# Antibody replacements at a strand surface of a DUF1830 domain

An arginine lay among aromatic and aliphatic side chains on the strands that formed this binding site. The target was a DUF1830 domain-containing protein from Pleurocapsales, and the binder was an antibody Fv. Every structure and binding outcome described here was predicted by computation, not measured.

Target sequence: MPLNEQVVIDQTVNNMLCYYVNSTSKTQLIQVTDDLKVYWKKIVFPQQRILFEAVPEFKLEIQNNQPENIRVTKTILCQKLKVN

Starting design: VH: QVQLLESGGKLVKPGGSLRLSCAASGFTISSVEMIWIRQAPGKGLEWISYIIYYDDEKIYADSLMGRFTISRDNAKNSLYLQMNSLRTEDTAVYYCARTEIGKDKRRQFFRMTDHWGQGTLVTVSS VL: DIVMTQSPLSLPVTPGEPASISCRSSQSLLQSDGNTYLEWYLQKPGQSPQLLIYLGSYRFSGVPDRFSGSGSGTDFTLKISRVEAEDAGVYYCMQALNVRFTFGGGTKVEIK

The two are predicted to dock like this:
């Protein structure tokens, strides 16, 4: 079953409110992804928080903001970011 | 009943070290954001450190110049502040506080620093 | 860091009269999520701070309805419609737009 199709339906039904804080002193490029697709990207400035909707299985990937050396520095399962 | 109790504040000489403790009850410390705030005598409030609930990420005020370390022990439900290379300007009452994040009964997001401990006094003097 | 400026520094008030405290931030506290990240606290003499208002205008549980928070963007007001003796103390605003929290300098409310 394609993850994009399931995610769109599950995102409508199983969405949870997520809370993320860029706790670093550096600007982060973040993206929400599954094993197959990036659903959105956002720039998060130092110490900024964001709210977003995701399904538990999605991953938040954090990239450094260095154009000549972009890499994923951290991955967090969106289930961990849930607001109860 | 939610409670936060700081301890460990005392008189220390400049250059010394001190560890403050904050014992939490009525909630799980790993489920909220925790912060340290200080208040020098006759002065206002100054945030000094923050630890997030879903990760070990920690943030410090620049004024600390790397001399303090926040940590928590989930098994003891306690927050700590290790203070090194103390200076006279570190003299203050130190508060721990929790920041609760959630949705209210109308499903509205909230974020609020709703409980503060009673504070512990650190005096740095020769 | 976001600078928070409070006025007045001191506010003597007769019991039963209204009080108004102003807080201004160096940048907007309204985030793209539609929330305004401003909190108000009261520190009574000899006590730790206690939360009054969060997200700009919501009263914390148990706070009397004579307290109200208002404002948007960079200008905020805490109002006490009829001051009571137990309202004496120092009032602080705090921004929580980011997690390097900053406080206003405080407004001391004194009962005449």
């Amino acid at each position: 079953m394609p993850l994009n199709e399931q995610v769109v339906i599950d995102q409508t039904v199983n969405n949870m409110l997520c809370y993320y804080v860029n706790s670093t002193s550096k600007t982060q490029l973040i993206q929400v992804t599954d094993d197959l697709k990036v659903y959105w990207k956002k720039i998060v400035f130092p110490q900024q928080r964001i709210l977003f909707e995701a399904v538990p299985e999605f991953k938040l990937e954090i990239q450094n903001n260095q154009p000549e050396n972009i890499r994923v520095t951290k991955t967090i399962l969106c289930q961990k970011l849930k607001v109860n | 009943q939610v409670q936060l109790l700081e301890s460990g504040g005392k008189l220390v000489k400049p250059g010394g070290s001190l560890r403050l403790s904050c014992a939490a009850s009525g909630f799980t410390i790993s489920s909220v954001e925790m912060i340290w705030i200080r208040q020098a005598p006759g002065k206002g409030l100054e945030w000094i450190s923050y630890i997030i609930y879903y990760d070990d990420e920690k943030i410090y005020a620049d004024s600390l110049m790397g001399r303090f370390t926040i940590s928590r022990d989930n098994a003891k439900n306690s927050l700590y502040l290790q203070m090194n290379s103390l200076r006279t300007e570190d003299t203050a009452v130190y508060y721990c506080a929790r920041t609760e994040i959630g949705k209210d009964k109308r499903r509205q997001f909230f974020r609020m620093t709703d409980h503060w401990g009673q504070g512990t006094l650190v005096t740095v003097s020769s | 860091d976001i600078v928070m400026t409070q006025s007045p520094l001191s506010l003597p008030v007769t019991p039963g009269e209204p009080a108004s405290i102003s807080c201004r931030s160096s940048q907007s506290l309204l985030q793209s999520d539609g929330n305004t990240y401003l909190e108000w606290y009261l520190q009574k003499p000899g006590q730790s701070p206690q939360l009054l208002i969060y997200l700009g205008s919501y009263r914390f549980s148990g706070v009397p309805d004579r307290f109200s928070g208002s404002g948007s963007g960079t200008d905020f007001t805490l109002k006490i419609s009829r001051v009571e003796a137990e309202d004496a103390g120092v009032y602080y605003c705090m921004q929580a737009l980011n997690v390097r929290f900053t406080f206003g300098g405080g407004t001391k409310v004194e009962i005449k």

The prefixes H: and L: mark the antibody's heavy and light chains, and unprefixed residues belong to the target. Numbering is sequential along each chain. Initially, the heavy chain covered Y19 and its neighbours, while the light chain met Q47, R49 and L51. The starting design served as the first lead.

## Step 1: H:D55N and H:G102L

H:D55 formed a salt bridge with K74, and H:G102 grazed V83 and N84. The variant scored below the starting design. Its placement was uncertain, so the cause was unclear, although a neutral asparagine cannot preserve a salt bridge.

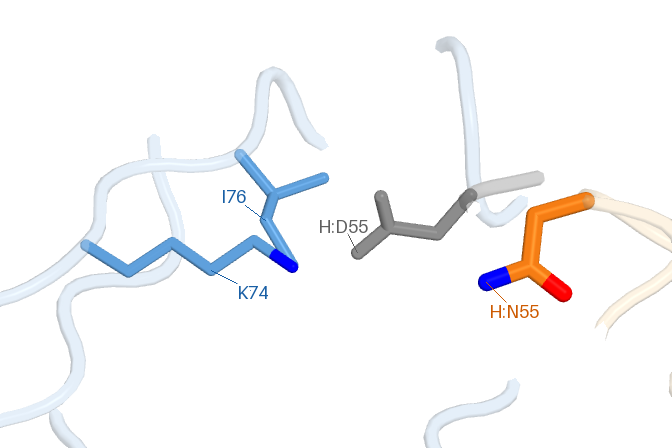
H:D55N is shown near K74 and I76, with the old side chain gray, the new one orange and target residues blue. In every panel, a dashed line is a polar contact in that particular model; the description keeps to bonds found in a majority of the models.

## Step 2: H:I52S, H:D55E and H:I101F

H:I52 rested against V21, H:D55 paired with K74, and H:I101 contacted Y19 and V83. These replacements ranked worse and gave no reliable complex. Shrinking one hydrophobic side chain while enlarging another may have spoiled the fit.

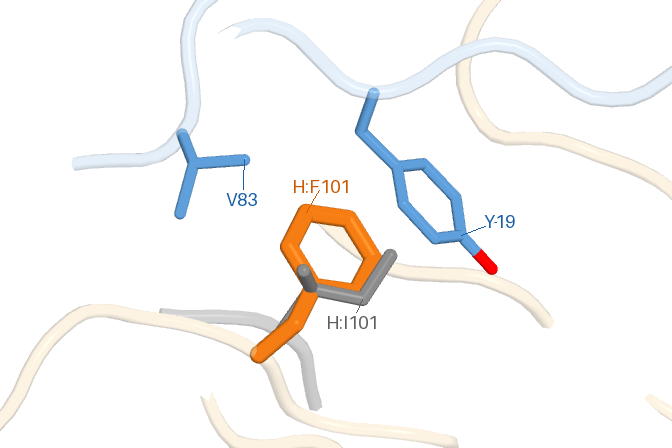
H:I101F is shown near Y19 and V83, with the variant laid onto the earlier pose.

## Step 3: H:Y53K, H:G102F and H:K103A

H:Y53 lay against Y19 and hydrogen-bonded to the L81 backbone. H:G102 skimmed V83 and N84, and H:K103 shared a backbone hydrogen bond with N84. The result was a large predicted loss, without a dependable pose. Removing the aromatic ring beside Y19 was one possible cause.

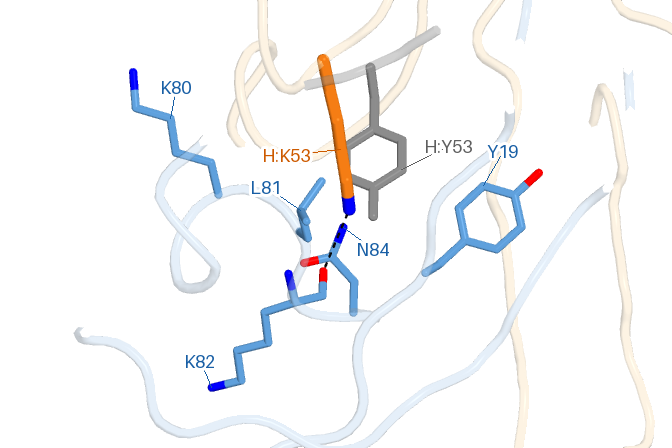
H:Y53K is shown with Y19, L81, K82 and N84.

## Step 4: H:E57S, H:R111P and L:R100F

H:E57 hydrogen-bonded to S23 and formed a salt bridge with K74. H:R111 lay against the like-charged R49, and L:R100 touched Q47. This combination was inferior by the score, and its binding mode was unresolved. Proline removed a positive charge beside R49 but may have distorted CDR-H3.

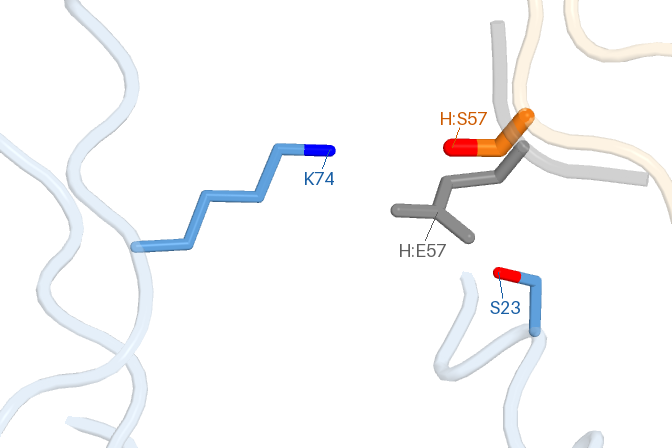
H:E57S is shown near S23 and K74, with the variant laid onto the earlier pose.

## Step 5: H:F109Y and H:R111Y

In CDR-H3, H:F109 covered L17, Y19 and L51, while H:R111 held its positive charge close to R49. The pair scored far above the starting design and became the current lead.

H:Y109 retained L17 and L51, H:Y111 lay across Y19, R49 and L51, and L:L97 gained contact with Q48. Exchanging a repulsive charge for a ring suited to both arginine and hydrophobic neighbours probably helped, although neither replacement was tested alone.

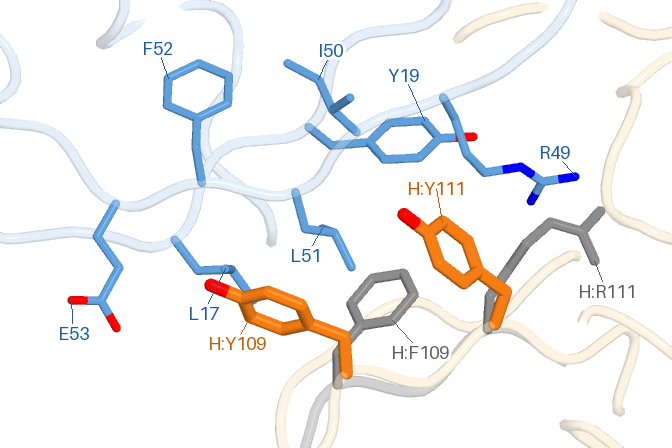
H:F109Y and H:R111Y are shown with L17, Y19, R49, L51 and E53, with the old binder laid onto the new pose.

## Step 6: H:S31D, H:E33D and L:L97T

H:S31 only brushed N84, H:E33 contacted and hydrogen-bonded to Y19, and L:L97 leaned on Q48. The variant ranked better, and all three replacements were carried forward.

H:D31 made closer contact and a hydrogen bond with N84, H:D33 preserved the Y19 interactions, and L:T97 drew back from Q48. The new bond may have helped offset the loss of the H:Y53 bond to L81 and of heavy-chain interactions with S23.

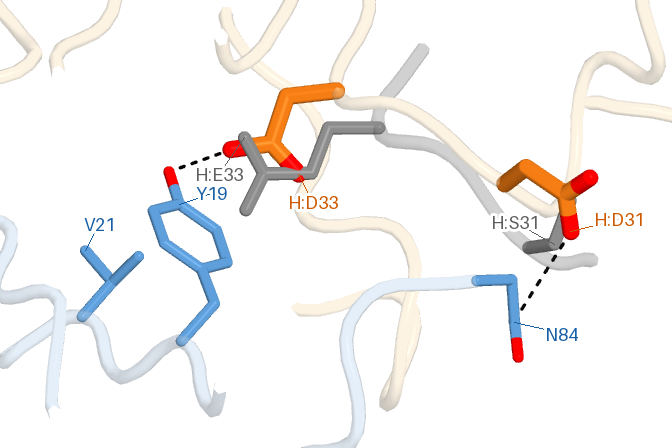
H:E33D and H:S31D are shown with Y19, V21 and N84.

## Step 7: H:I101L and L:V99Y

H:I101 touched Y19, L51 and V83. L:V99 contacted Q47 and R49 and shared a backbone hydrogen bond with Q47. A large predicted loss followed.

H:L101 lost Y19, and L:Y99 kept the backbone bond but shifted its packing to V21. Peripheral bonds to L81 and S23 returned, whereas those from H:Y109 to E53 and from H:Y111 to the I50 backbone disappeared. The compact, β-branched originals probably fitted the centre better.

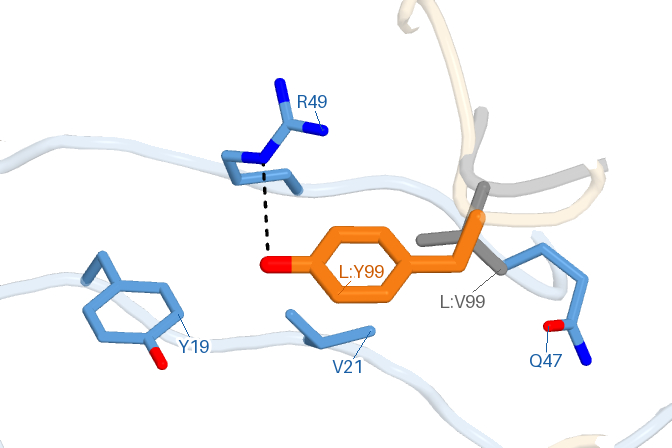
L:V99Y is shown with Y19, V21, Q47 and R49.

## Step 8: H:D33I and L:N98E

H:D33 hydrogen-bonded to Y19, and L:N98 sat against Q47. The variant scored far below the current lead and could not be positioned reliably. An isoleucine side chain cannot form the bond to Y19, which may have contributed.

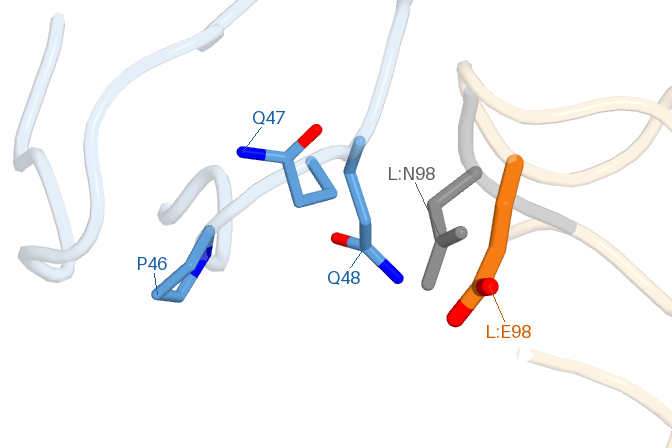
L:N98E is shown with P46, Q47 and Q48.

## Step 9: H:I59F and L:F101I

H:I59 made marginal contact with S23 and Q47, while L:F101 lay against R49. Together the replacements ranked far worse.

H:F59 engaged S23 and Q47 more fully, but L:I101 made no stable target contact. H:I101 and H:Y111 lost Y19, and H:Y111 also lost its bond to the R49 backbone. Extra packing at the rim apparently did not compensate for a looser centre.

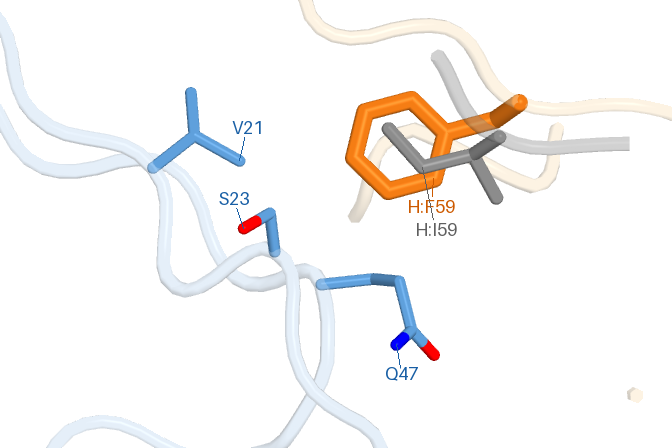
H:I59F is shown with V21, S23 and Q47.

## Step 10: H:Y54N and H:F110D

H:Y54 spanned Y19, Y20 and L81 and hydrogen-bonded to the V21 backbone, while H:F110 grazed L51. The variant was far inferior by the score.

The pose shifted, leaving H:N54 just within reach of Q66 and H:D110 without steady contact. Bonds to N84 and E53 were lost. The tyrosine may have anchored the original orientation, although the new charge in CDR-H3 could also have disturbed it.

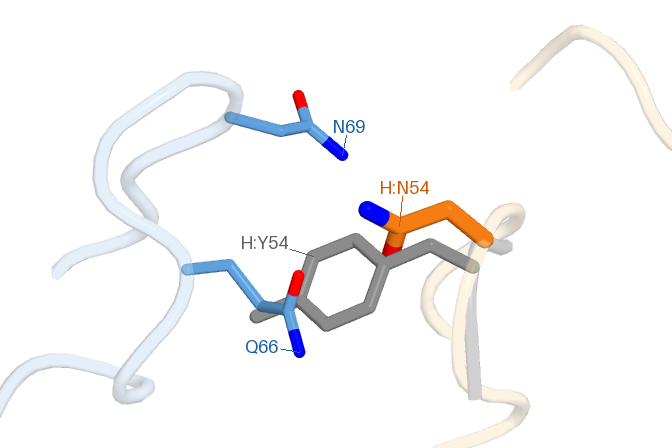
H:Y54N is shown near Q66 and N69, with the old binder laid onto the new pose.

## Step 11: H:D33L and H:I52L

H:D33 supplied a hydrogen bond to Y19, and H:I52 contacted V21. This pair ranked far below the current lead and yielded no trustworthy pose. As in step 8, a hydrophobic residue had displaced a polar partner of Y19, though again alongside another change.

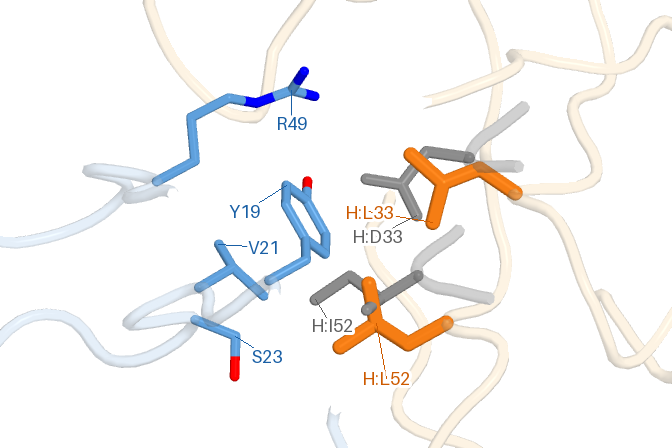
H:D33L and H:I52L are shown with Y19, V21, S23 and R49.

## Step 12: H:Y54F, H:I59P and H:Y109S

H:Y54 contacted Y19, Y20 and L81 and bonded to the V21 backbone. H:I59 brushed S23 and Q47, and H:Y109 covered L17 and L51 while hydrogen-bonding to E53. The predicted loss was large, and the placement remained uncertain. Losing one tyrosine's hydroxyl, losing the other's ring, or introducing proline could each have mattered.

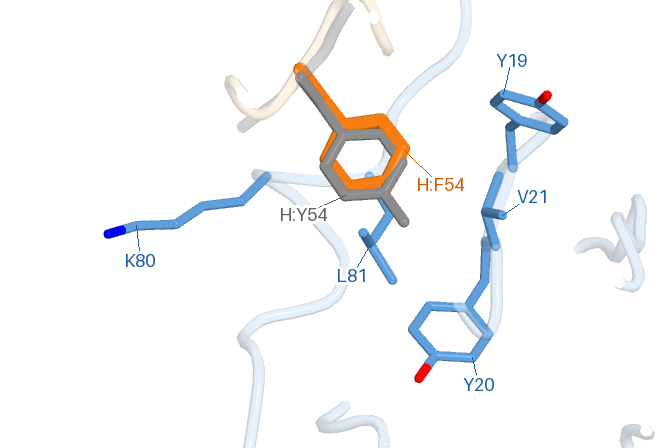
H:Y54F is shown with Y19, Y20, V21 and L81.

## Step 13: H:D31S, H:D33E and L:R100W

H:D31 and H:D33, here returned to their starting identities, hydrogen-bonded to N84 and Y19, respectively. L:R100 touched Q47. The variant scored far below the current lead.

H:S31 touched N84 without bonding, and L:W100 retained Q47. H:E33 kept Y19 and added a salt bridge with R49, and H:D55 paired with K74. However, bonds from H:Y50 to Y19, H:Y109 to E53 and H:Y111 to the R49 backbone were lost. These losses may have outweighed the new charge pairs.

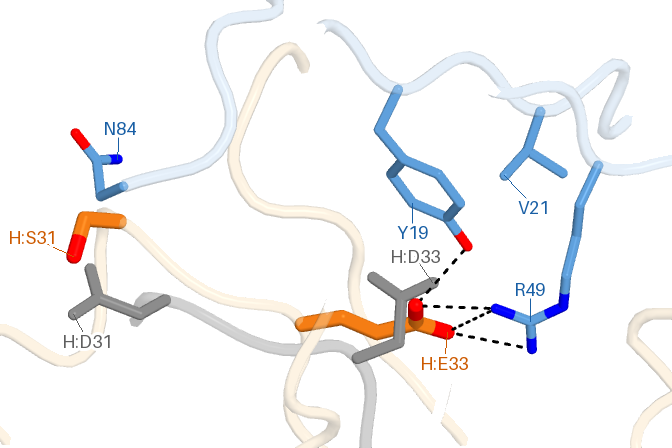
H:D33E and H:D31S are shown with Y19, V21, R49 and N84.

## Step 14: H:D33L, H:Y53L and H:E57T

H:D33 and H:Y53 both contacted Y19, the former through a hydrogen bond. H:Y53 also bonded to the K82 backbone, and H:E57 skimmed S23. The combination was far inferior by the score, with no well-defined complex. Removing polar groups from both neighbours of Y19 was a plausible cause.

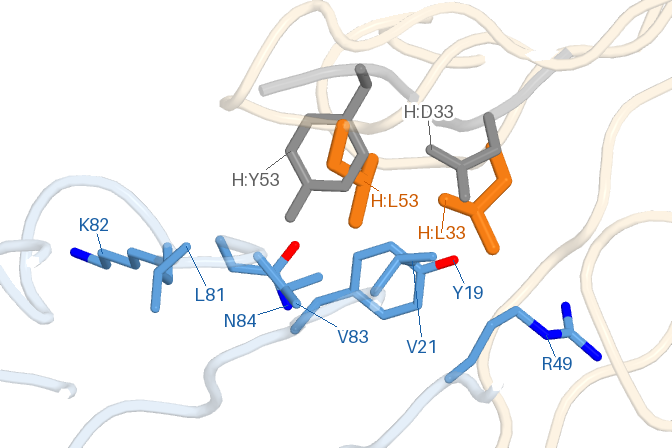
H:Y53L and H:D33L are shown with Y19, R49, L81 and K82.

## Step 15: H:Y53L, H:Y111L and L:A96I

H:Y53 contacted Y19 and bonded to the K82 backbone. H:Y111 covered Y19, R49 and L51 and bonded to the R49 and I50 backbones, while L:A96 bonded to R49 through its own backbone. The variant ranked far worse.

L:I96 kept its bond, and both leucines still touched Y19, but the tyrosines' hydrogen bonds and the L51 contact were gone. H:Y50 also lost its bond to Y19. Hydrophobic bulk alone seemed a poor substitute for the tyrosines.

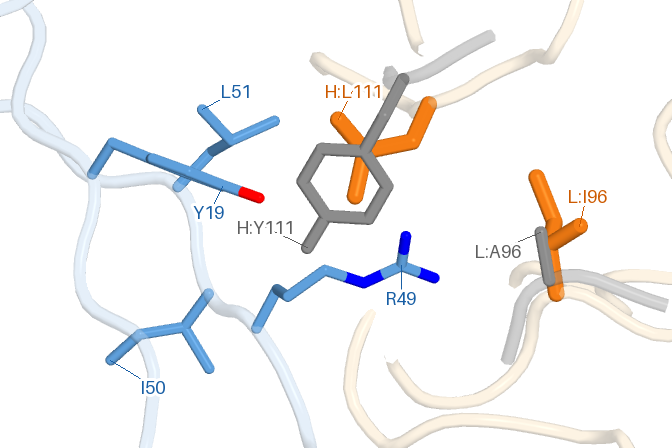
H:Y111L and L:A96I are shown with Y19, R49, I50 and L51.

## Step 16: L:Q31H and L:F101D

L:Q31 hydrogen-bonded to Q48, and L:F101 rested against R49. These replacements produced a predicted gain, and the variant became the current lead.

L:H31 kept the Q48 bond, settled against that residue and bonded to the R49 backbone. L:D101 formed a salt bridge with R49, and L:N98 added a backbone bond to it. H:Y111 lost Y19 and its backbone bonds, so the light chain appeared to compensate. Unlike isoleucine in step 9, aspartate complemented the arginine's charge, although its contribution was not isolated.

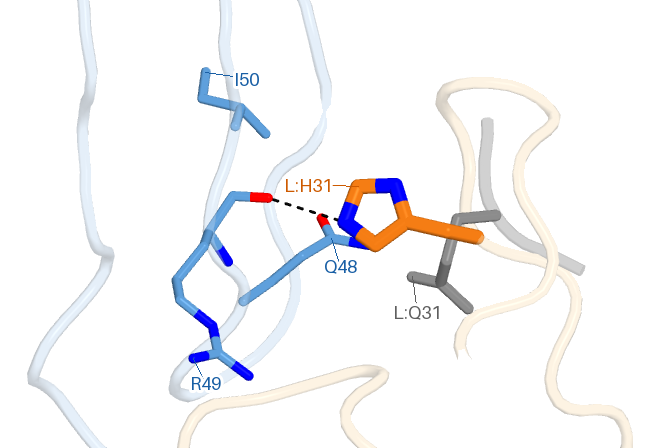
L:Q31H is shown with Q48, R49 and I50.

## Step 17: H:Y50K, H:Y54R and H:Y109H

H:Y50 hydrogen-bonded to Y19 and R49. H:Y54 contacted Y19, Y20 and L81 and bonded to the V21 backbone, while H:Y109 covered L17 and L51 and bonded to E53. The variant scored far below the current lead.

H:K50 placed a positive charge beside R49, H:R54 turned toward K80, L81 and K82, and H:H109 kept its packing but lost the E53 bond. Repulsion and lost tyrosine interactions probably outweighed a new salt bridge between H:D33 and R49.

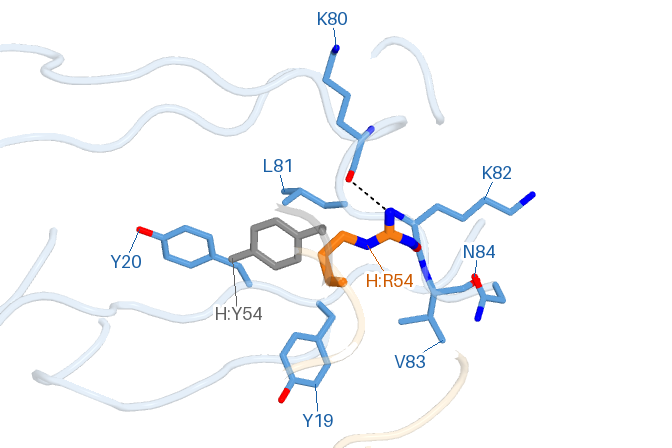
H:Y54R is shown with Y19, Y20, K80, L81 and K82.

## The final design and the target's preferences

The best design came from step 16. It carried H:S31D, H:E33D, H:F109Y, H:R111Y, L:Q31H, L:L97T and L:F101D, ranked far better than the start, and had a confidently predicted interface.

Final design: VH: QVQLLESGGKLVKPGGSLRLSCAASGFTISDVDMIWIRQAPGKGLEWISYIIYYDDEKIYADSLMGRFTISRDNAKNSLYLQMNSLRTEDTAVYYCARTEIGKDKRRQYFYMTDHWGQGTLVTVSS VL: DIVMTQSPLSLPVTPGEPASISCRSSQSLLHSDGNTYLEWYLQKPGQSPQLLIYLGSYRFSGVPDRFSGSGSGTDFTLKISRVEAEDAGVYYCMQATNVRDTFGGGTKVEIK

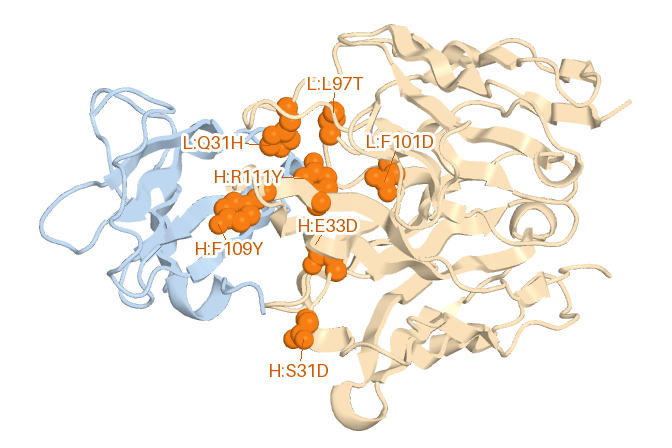
The final complex is shown with the target pale blue, the binder pale orange and the replaced side chains as orange spheres.

The predictions favored an interface centred on Y19 and R49, with individual preferences inferred from grouped replacements. Y19 was best served by hydrogen bonds from H:D33 and H:Y50 and by packing from H:Y53, H:Y54 and H:I101. R49 suited a neutral ring at H:111, an acid at L:101, and backbone bonds from L:A96 and L:N98.

Around this centre, the models favored tyrosine at H:109 for L17, L51 and E53, aspartate at H:31 for N84, and histidine at L:31 for Q48. Compact β-branched residues fitted at H:52, H:101 and L:99. The predictions argued against positive charge beside R49, hydrophobic residues at H:33, replacing the interface tyrosines, and gaining contacts at the rim at the expense of the centre.